Biochemist: The target is a phage tail assembly protein from Faecalibacterium, or possibly one domain of it.

Target sequence: MEDKKLTLAPEVEEPETAEDTNELYIKFAKPYTFGDKTYTGIDLSGLEDVNGAVLKEAGRVVQKLNKGINPATVEMTMEYAVYMAHHVTNLPSDFFWGLRAPDLVSVKGAVVGFLYGGDGED

Starting binder: SPRREFLRIFARFDAPDTEALRSLSSSIPEAEEALRRLREAYDAFERAVSRGGSPGSRLFLEKAEIFIQENARAIEARKAAQ

The predicted pose of the binder on its target:
Amino acid sequence: MEDKKLTLAPEVEEPETAEDTNELYIKFAKPYTFGDKTYTGIDLSGLEDVNGAVLKEAGRVVQKLNKGINPATVEMTMEYAVYMAHHVTNLPSDFFWGLRAPDLVSVKGAVVGFLYGGDGED
Amino acid sequence: SPRREFLRIFARFDAPDTEALRSLSSSIPEAEEALRRLREAYDAFERAVSRGGSPGSRLFLEKAEIFIQENARAIEARKAAQ
């Protein structure tokens, strides 16, 4: 006889705590197959070790890909986010361009949020 | 939070010239509505920062304003080309 009530109030949870526990881990909405591997998420924590040379190169790449872009906005582009994610994970850029749109948007949000700090200005 | 909400909406945007997103056809009314929502979220974030924001958030707002202007110009150019 098993009585399970146990526990608990089903937690009506916020299922995604990625923002609270590790803003640099991106959990994908569905498993993603690239090459012969399947990924349920990726870890962007390598962003913490990026230096100015990497930021400068990311900006240069974006300007090359987007002739005429205002240089002040290079960090705001999807290409910049993909370059940074590629750099810190060693996954090829095509990995990121192949993500489903919501997952790629999550990658961009994580990169931009990290660059400008989430230091409690809310 | 206003910062989090702005970032959530902002992350859906890209530069007007990016090849990766240019093949996606959003209608001009949809693009205008998306930009309007982004401006509303920007205004809420800017108000929060004006009450005590960090240098990082102030720099983000400066760049975001320029980015919003560039997207507005791109939408106007699309309208003129039709």

Structural biologist: Every structure and change in binding here is a computed prediction, unconfirmed by measurement.

Biochemist: Does the binder's T18S mutant bind less well than the starting design?

Structural biologist: No, it is predicted to bind about as well. T18, in a binder loop, only grazes target N66 and E79, and serine makes no lasting contact. Binder S57 gains a hydrogen bond to target D122, without evident benefit. The starting design remains the best design so far.

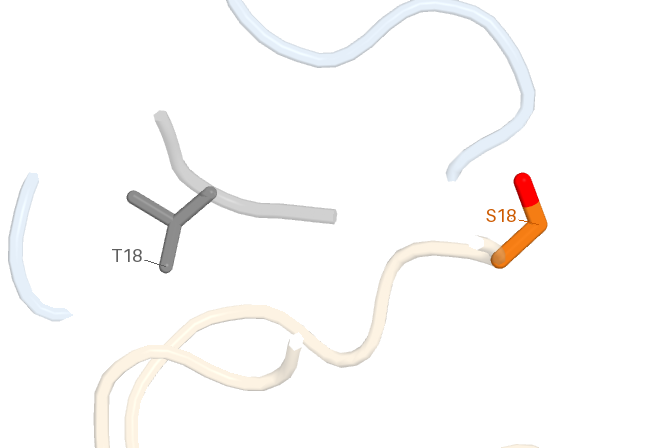
T18S, with the old binder laid onto the new pose and no target residue near enough to draw; close-ups show old side chains in gray, new ones in orange and target residues in blue. The close-ups each come from a single predicted structure, whose polar contacts are dashed; the discussion ignores those that don't recur across predictions.

Biochemist: Imagine a version differing only by R12G. How would its affinity compare?

Structural biologist: Predicted affinity is roughly unchanged, so the edit is not kept. R12, in the binder's first helix, rests against target V105, which glycine hardly reaches. Binder F67 also loses touch with target T73. Neither contact seems essential.

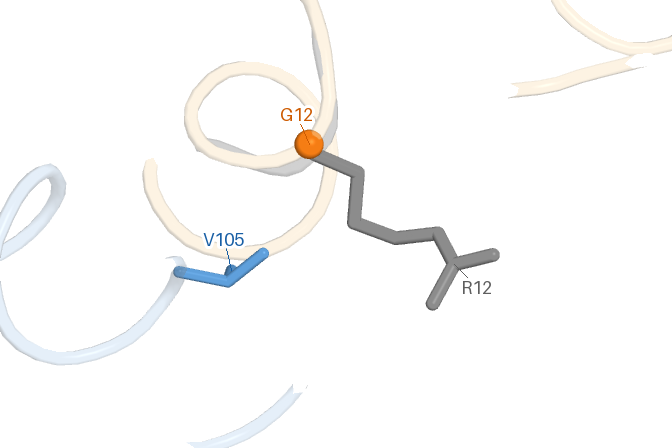
R12G beside target V105.

Biochemist: How does F13N+L21M+F60L alter the interaction?

Structural biologist: It is greatly diminished in the prediction, with no reliable placement for the binder, and the mutant is dropped. Beforehand, binder loop residue F13 hydrogen-bonds through its backbone to target K108, L21 makes no stable contact, and F60, in the third helix, lies against target M76, V112 and Y116. No single edit can be blamed.

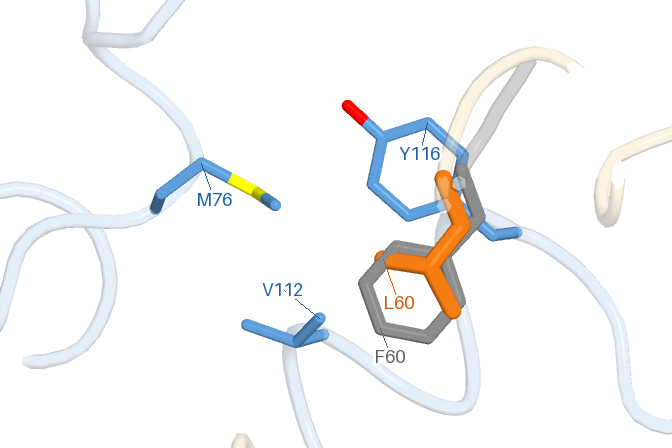
F60L with target M76, V112 and Y116, the mutant laid onto the earlier design's pose.

Biochemist: In which direction does F60Y push binding?

Structural biologist: Sharply downward in the prediction, leaving no trustworthy pose, so F60 stays. Tyrosine adds only a hydroxyl, but the surface formed by target M76, V112 and Y116 is largely hydrophobic. I infer that it lacks either room or a partner for that polar group.

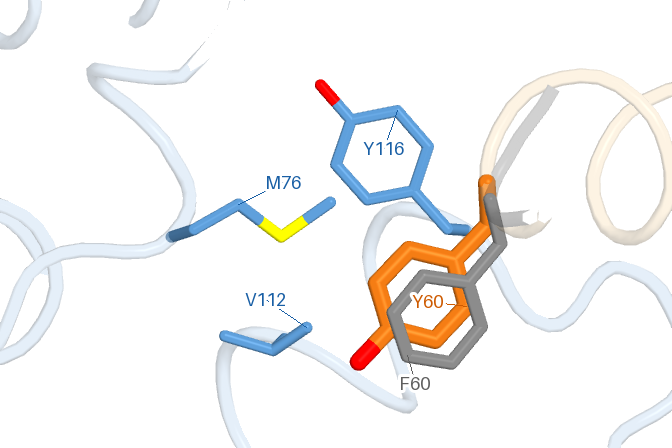
F60Y with target M76, V112 and Y116.

Biochemist: Is binding lower or higher after F60D?

Structural biologist: Far lower, as computed, again without a dependable pose, and the edit is discarded. Aspartate is short and charged. It would cover little of that hydrophobic patch, and burying it would mean stripping water from a carboxylate, which is probably too costly.

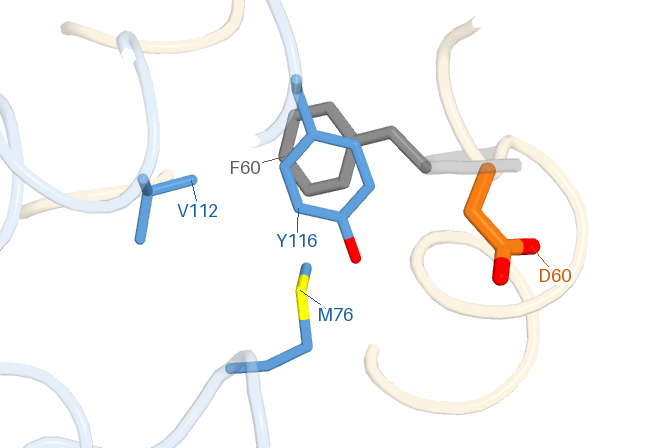
F60D with target M76, V112 and Y116.

Biochemist: How does binding shift, if at all, with R3K+F60E+K63H?

Structural biologist: Predicted binding falls steeply, the pose is uncertain, and nothing is kept. Binder R3, in the first helix, normally hydrogen-bonds to the backbone of target G113 and G117. Binder K63, in the third, forms a salt bridge with target E75, hydrogen-bonds to the A72 backbone and lies along M76 and Y116. The acid at 60 is suspect, given F60D, but the effects cannot be separated.

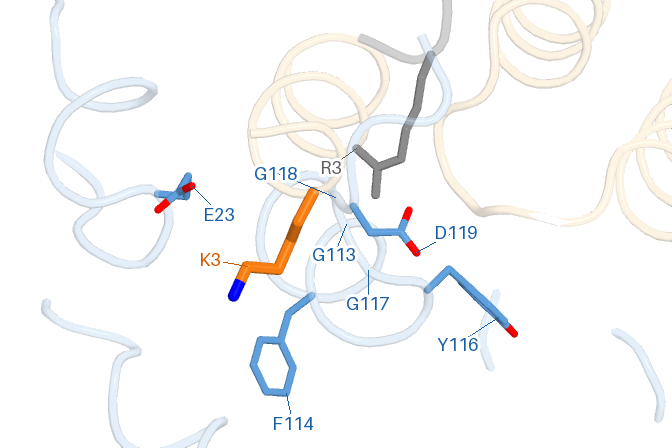
R3K near target G113, Y116 and G117, the mutant laid onto the earlier design's pose.

Biochemist: Does E70Y bind less well than the best design so far?

Structural biologist: Yes, it is predicted to bind less well, so glutamate stays. Binder E70, in the third helix, sits against target N70. Tyrosine keeps that contact and adds a hydrogen bond to the backbone of target G68, so the contacts don't explain the decline.

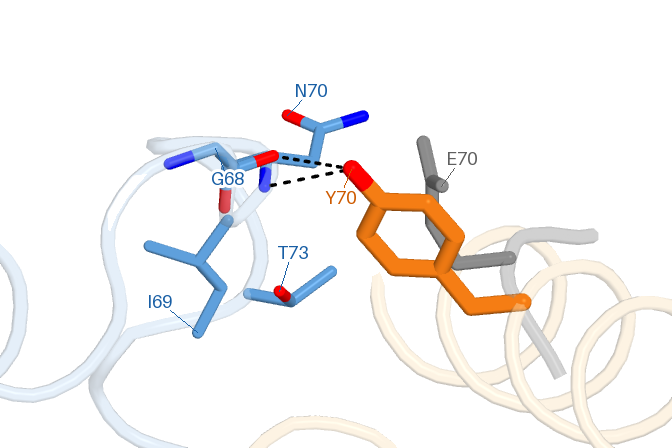
E70Y with target G68, I69, N70 and T73.

Biochemist: Suppose the only difference is I66N. How would affinity compare?

Structural biologist: The predicted affinity is lower, and the edit is set aside. I66, in the binder's third helix, leans on target T73, whereas asparagine only brushes A72 and T73. A polar amide probably suits threonine's methyl group less well, and asparagine is also a poorer helix former.

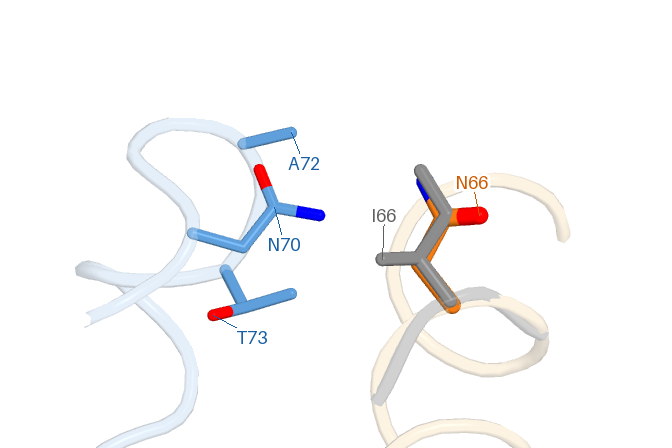
I66N with target N70, A72 and T73.

Biochemist: What does L59H do to the interaction?

Structural biologist: It is predicted to diminish it, so leucine stays. Both side chains reach target Y116 from the third helix, but with histidine the binder shifts and its L7 loses contact with target G109. The flat, more polar ring may fit against that tyrosine less comfortably.

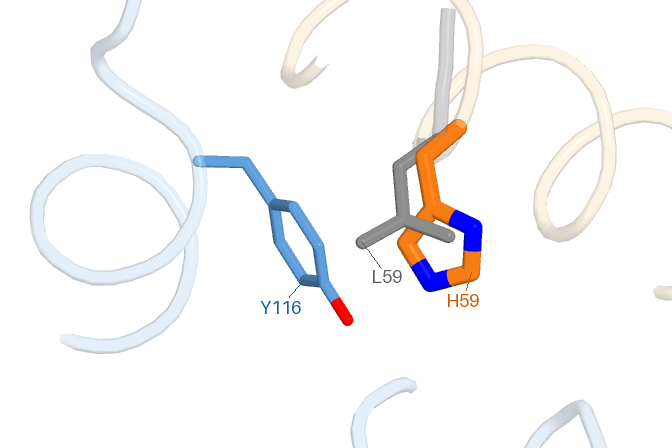
L59H beside target Y116.

Biochemist: Which way does R3P push binding?

Structural biologist: Downward, by prediction, and it is not kept. Proline touches target G120 but cannot donate arginine's hydrogen bonds to the G113 and G117 backbone. Binder L7 also leaves target G109. Binder S54 and S57 gain hydrogen bonds to target D119, which apparently don't compensate.

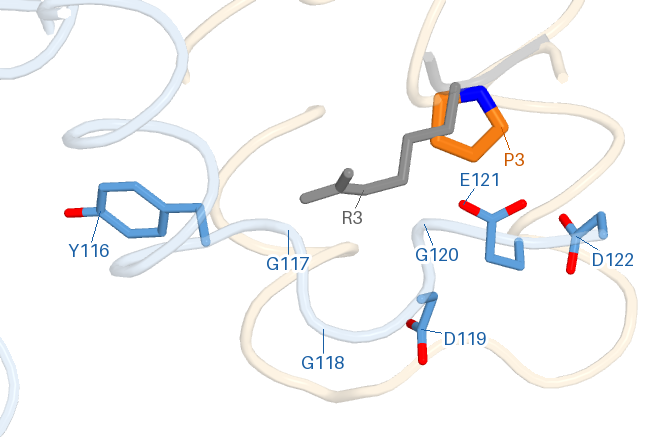
R3P beside the target stretch from Y116 to D122.

Biochemist: Is binding lower or higher after K63R?

Structural biologist: Neither; the prediction is essentially the same, and lysine stays. Arginine preserves the salt bridge with target E75 and the packing against M76 and Y116, while the hydrogen bond to A72 becomes a simple contact. A long, positively charged side chain seems to be what counts.

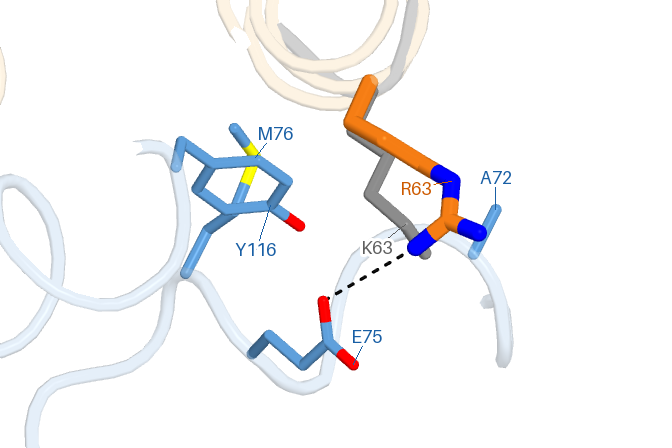
K63R with target A72, E75, M76 and Y116.

Biochemist: Does binding shift with F13I+A15P+F60L?

Structural biologist: It shifts upward in the prediction, making this the best design so far. In the binder loop, I13 keeps the backbone hydrogen bond to target K108. A15 touches only target T77, whereas P15 nestles against I69, T73, M76 and T77. Binder D14 gains a salt bridge with target K108 and contact with T77, and binder D17 reaches target G68.

There are losses too. L60 touches only target Y116, binder I66 and F67 leave target T73, and binder L7 leaves target G109. Proline may stiffen the loop and fill a hollow, but no edit can be credited alone. F60L also appears in F13N+L21M+F60L, so leucine is tolerated in at least some company.

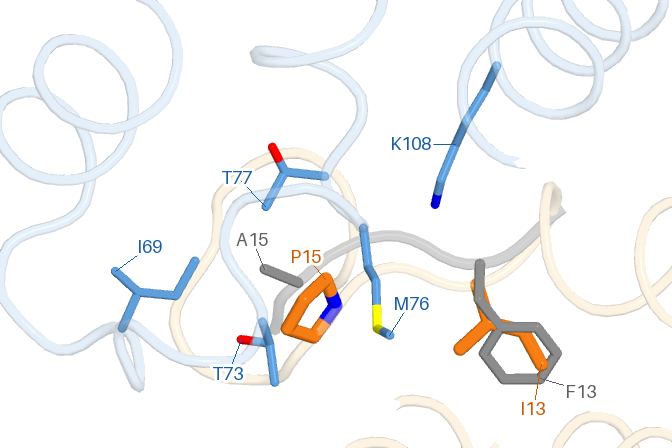
A15P and F13I with target I69, T73, M76, T77 and K108.

Biochemist: Does adding E19Q make that design bind less well?

Structural biologist: No, predicted binding is about equal, and the edit is left out. Either side chain on this binder loop only skims target N66 and E79, so removing the charge probably matters little.

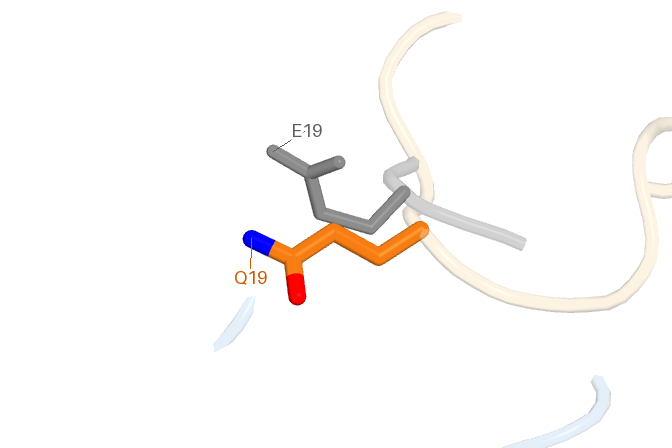
E19Q, with no target residue near enough to draw.

Biochemist: Imagine the best design so far with just D14E added. How would affinity compare?

Structural biologist: It is predicted to be higher, and this becomes the best design so far. Like aspartate, glutamate touches target T77, hydrogen-bonds to the M78 backbone and forms a salt bridge with K108, despite the like charge of E79 nearby. It also packs against M78. The extra methylene plausibly adds nonpolar contact and lets the carboxylate reach its partners more easily.

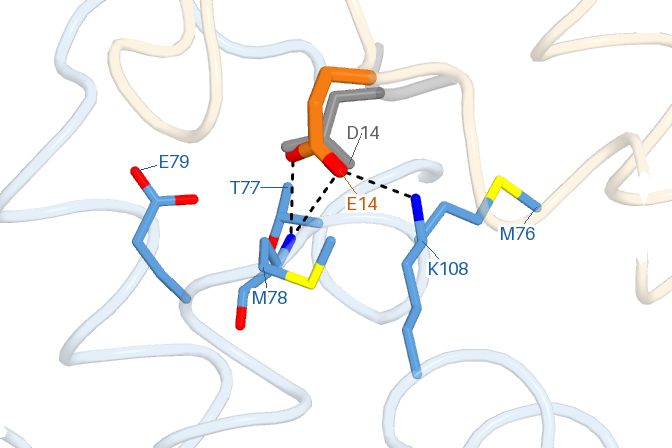
D14E with target M76, T77, M78, E79 and K108.

Biochemist: How does S1N+A11I+A64P alter the interaction?

Structural biologist: The predicted interaction is much weaker, with no credible pose, so the mutant is dropped. Beforehand, binder S1 has no regular contact. Binder A11, in the first helix, fits against target V105 and K108 and hydrogen-bonds to K108 through its backbone, while binder A64 just grazes target M76. Isoleucine could crowd the interface and proline could kink the third helix, but neither is tested alone.

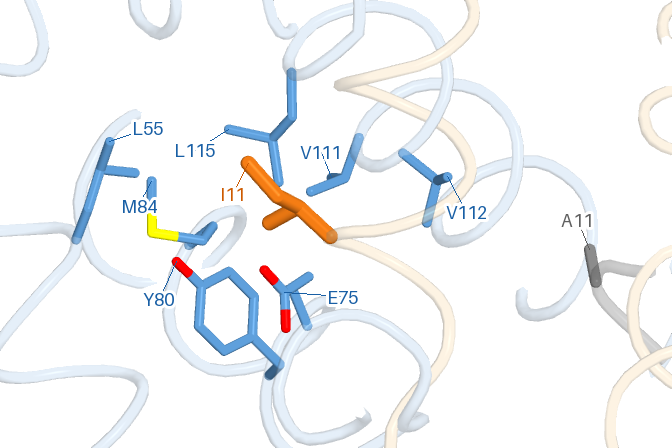
A11I with target residues including E75, Y80, V111 and V112, the mutant laid onto the earlier design's pose.

Biochemist: In which direction does P55A push binding?

Structural biologist: Upward, as modelled, and it joins the best design so far. Neither residue holds any contact with the target, so the interface offers no explanation. Position 55 begins the binder's third helix, and alanine might let that helix settle differently, but that is conjecture.

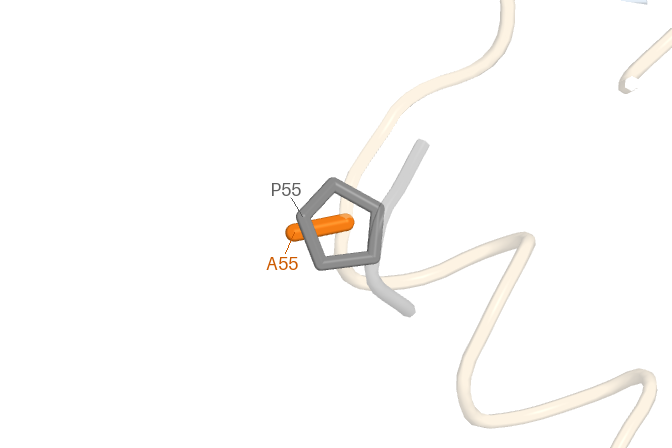
P55A, with no target residue near enough to draw.

Biochemist: Is binding lower or higher after S54V?

Structural biologist: Much lower, by prediction, so serine stays. Binder S54 hardly touches target E121. Valine lies against target D122, and the pose moves: binder A11 loses its backbone hydrogen bond to target K108, and binder D17 loses target N66 and G68. Serine may cap the third helix, which valine cannot do, and a hydrophobic group probably suits this acidic target tail poorly.

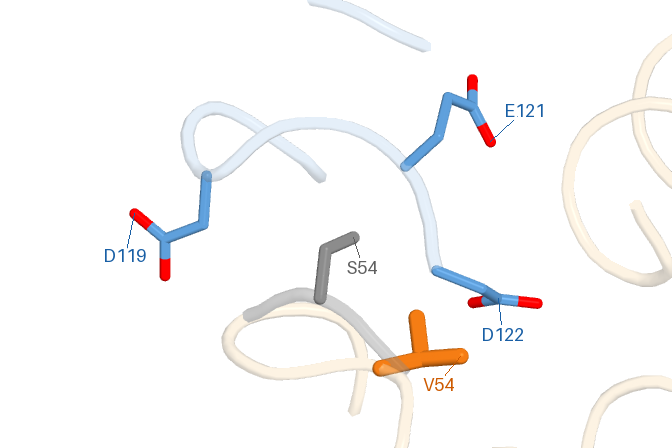
S54V with target D119, E121 and D122.

Biochemist: Which design is best overall?

Structural biologist: The one carrying F13I+D14E+A15P+P55A+F60L. It is predicted to bind far better than the starting design, with a confidently modelled interface.

Final binder: SPRREFLRIFARIEPPDTEALRSLSSSIPEAEEALRRLREAYDAFERAVSRGGSAGSRLLLEKAEIFIQENARAIEARKAAQ

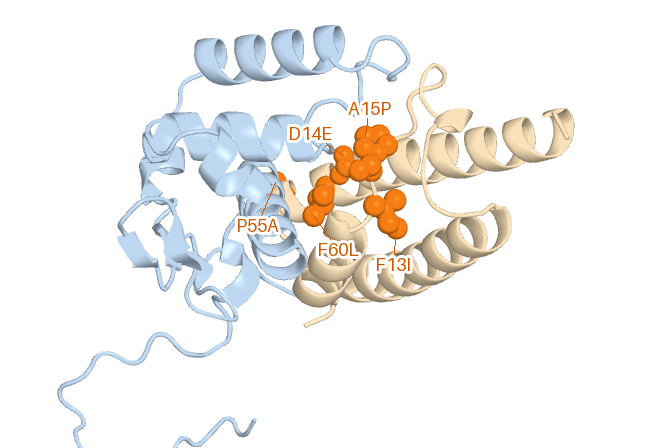
The final complex, with the target in pale blue, the binder in pale orange and side chains that differ from the start as orange spheres.

Biochemist: What does this target want from a binder?

Structural biologist: The predictions favor hydrophobic cover for target M76, V112 and Y116, supplied by binder L7, F10, L59, L60 and F67. Around it, they favor arginine at binder position 3 for the target's G113 backbone, and lysine or arginine at 63 for target E75. In the binder loop, they favor glutamate at 14, reaching target K108 and M78, and proline at 15 against target I69, T73, M76 and T77, though proline's support comes only from a combined mutant. The binder backbone at 11 and 13 also holds target K108.

They favor serine at binder position 54 and alanine at 55, while 12, 18 and 19 tolerate the edits tried. They argue against a hydroxyl or acid at 60, the more polar replacements at 59 and 66, proline at 3, tyrosine at 70 and valine at 54.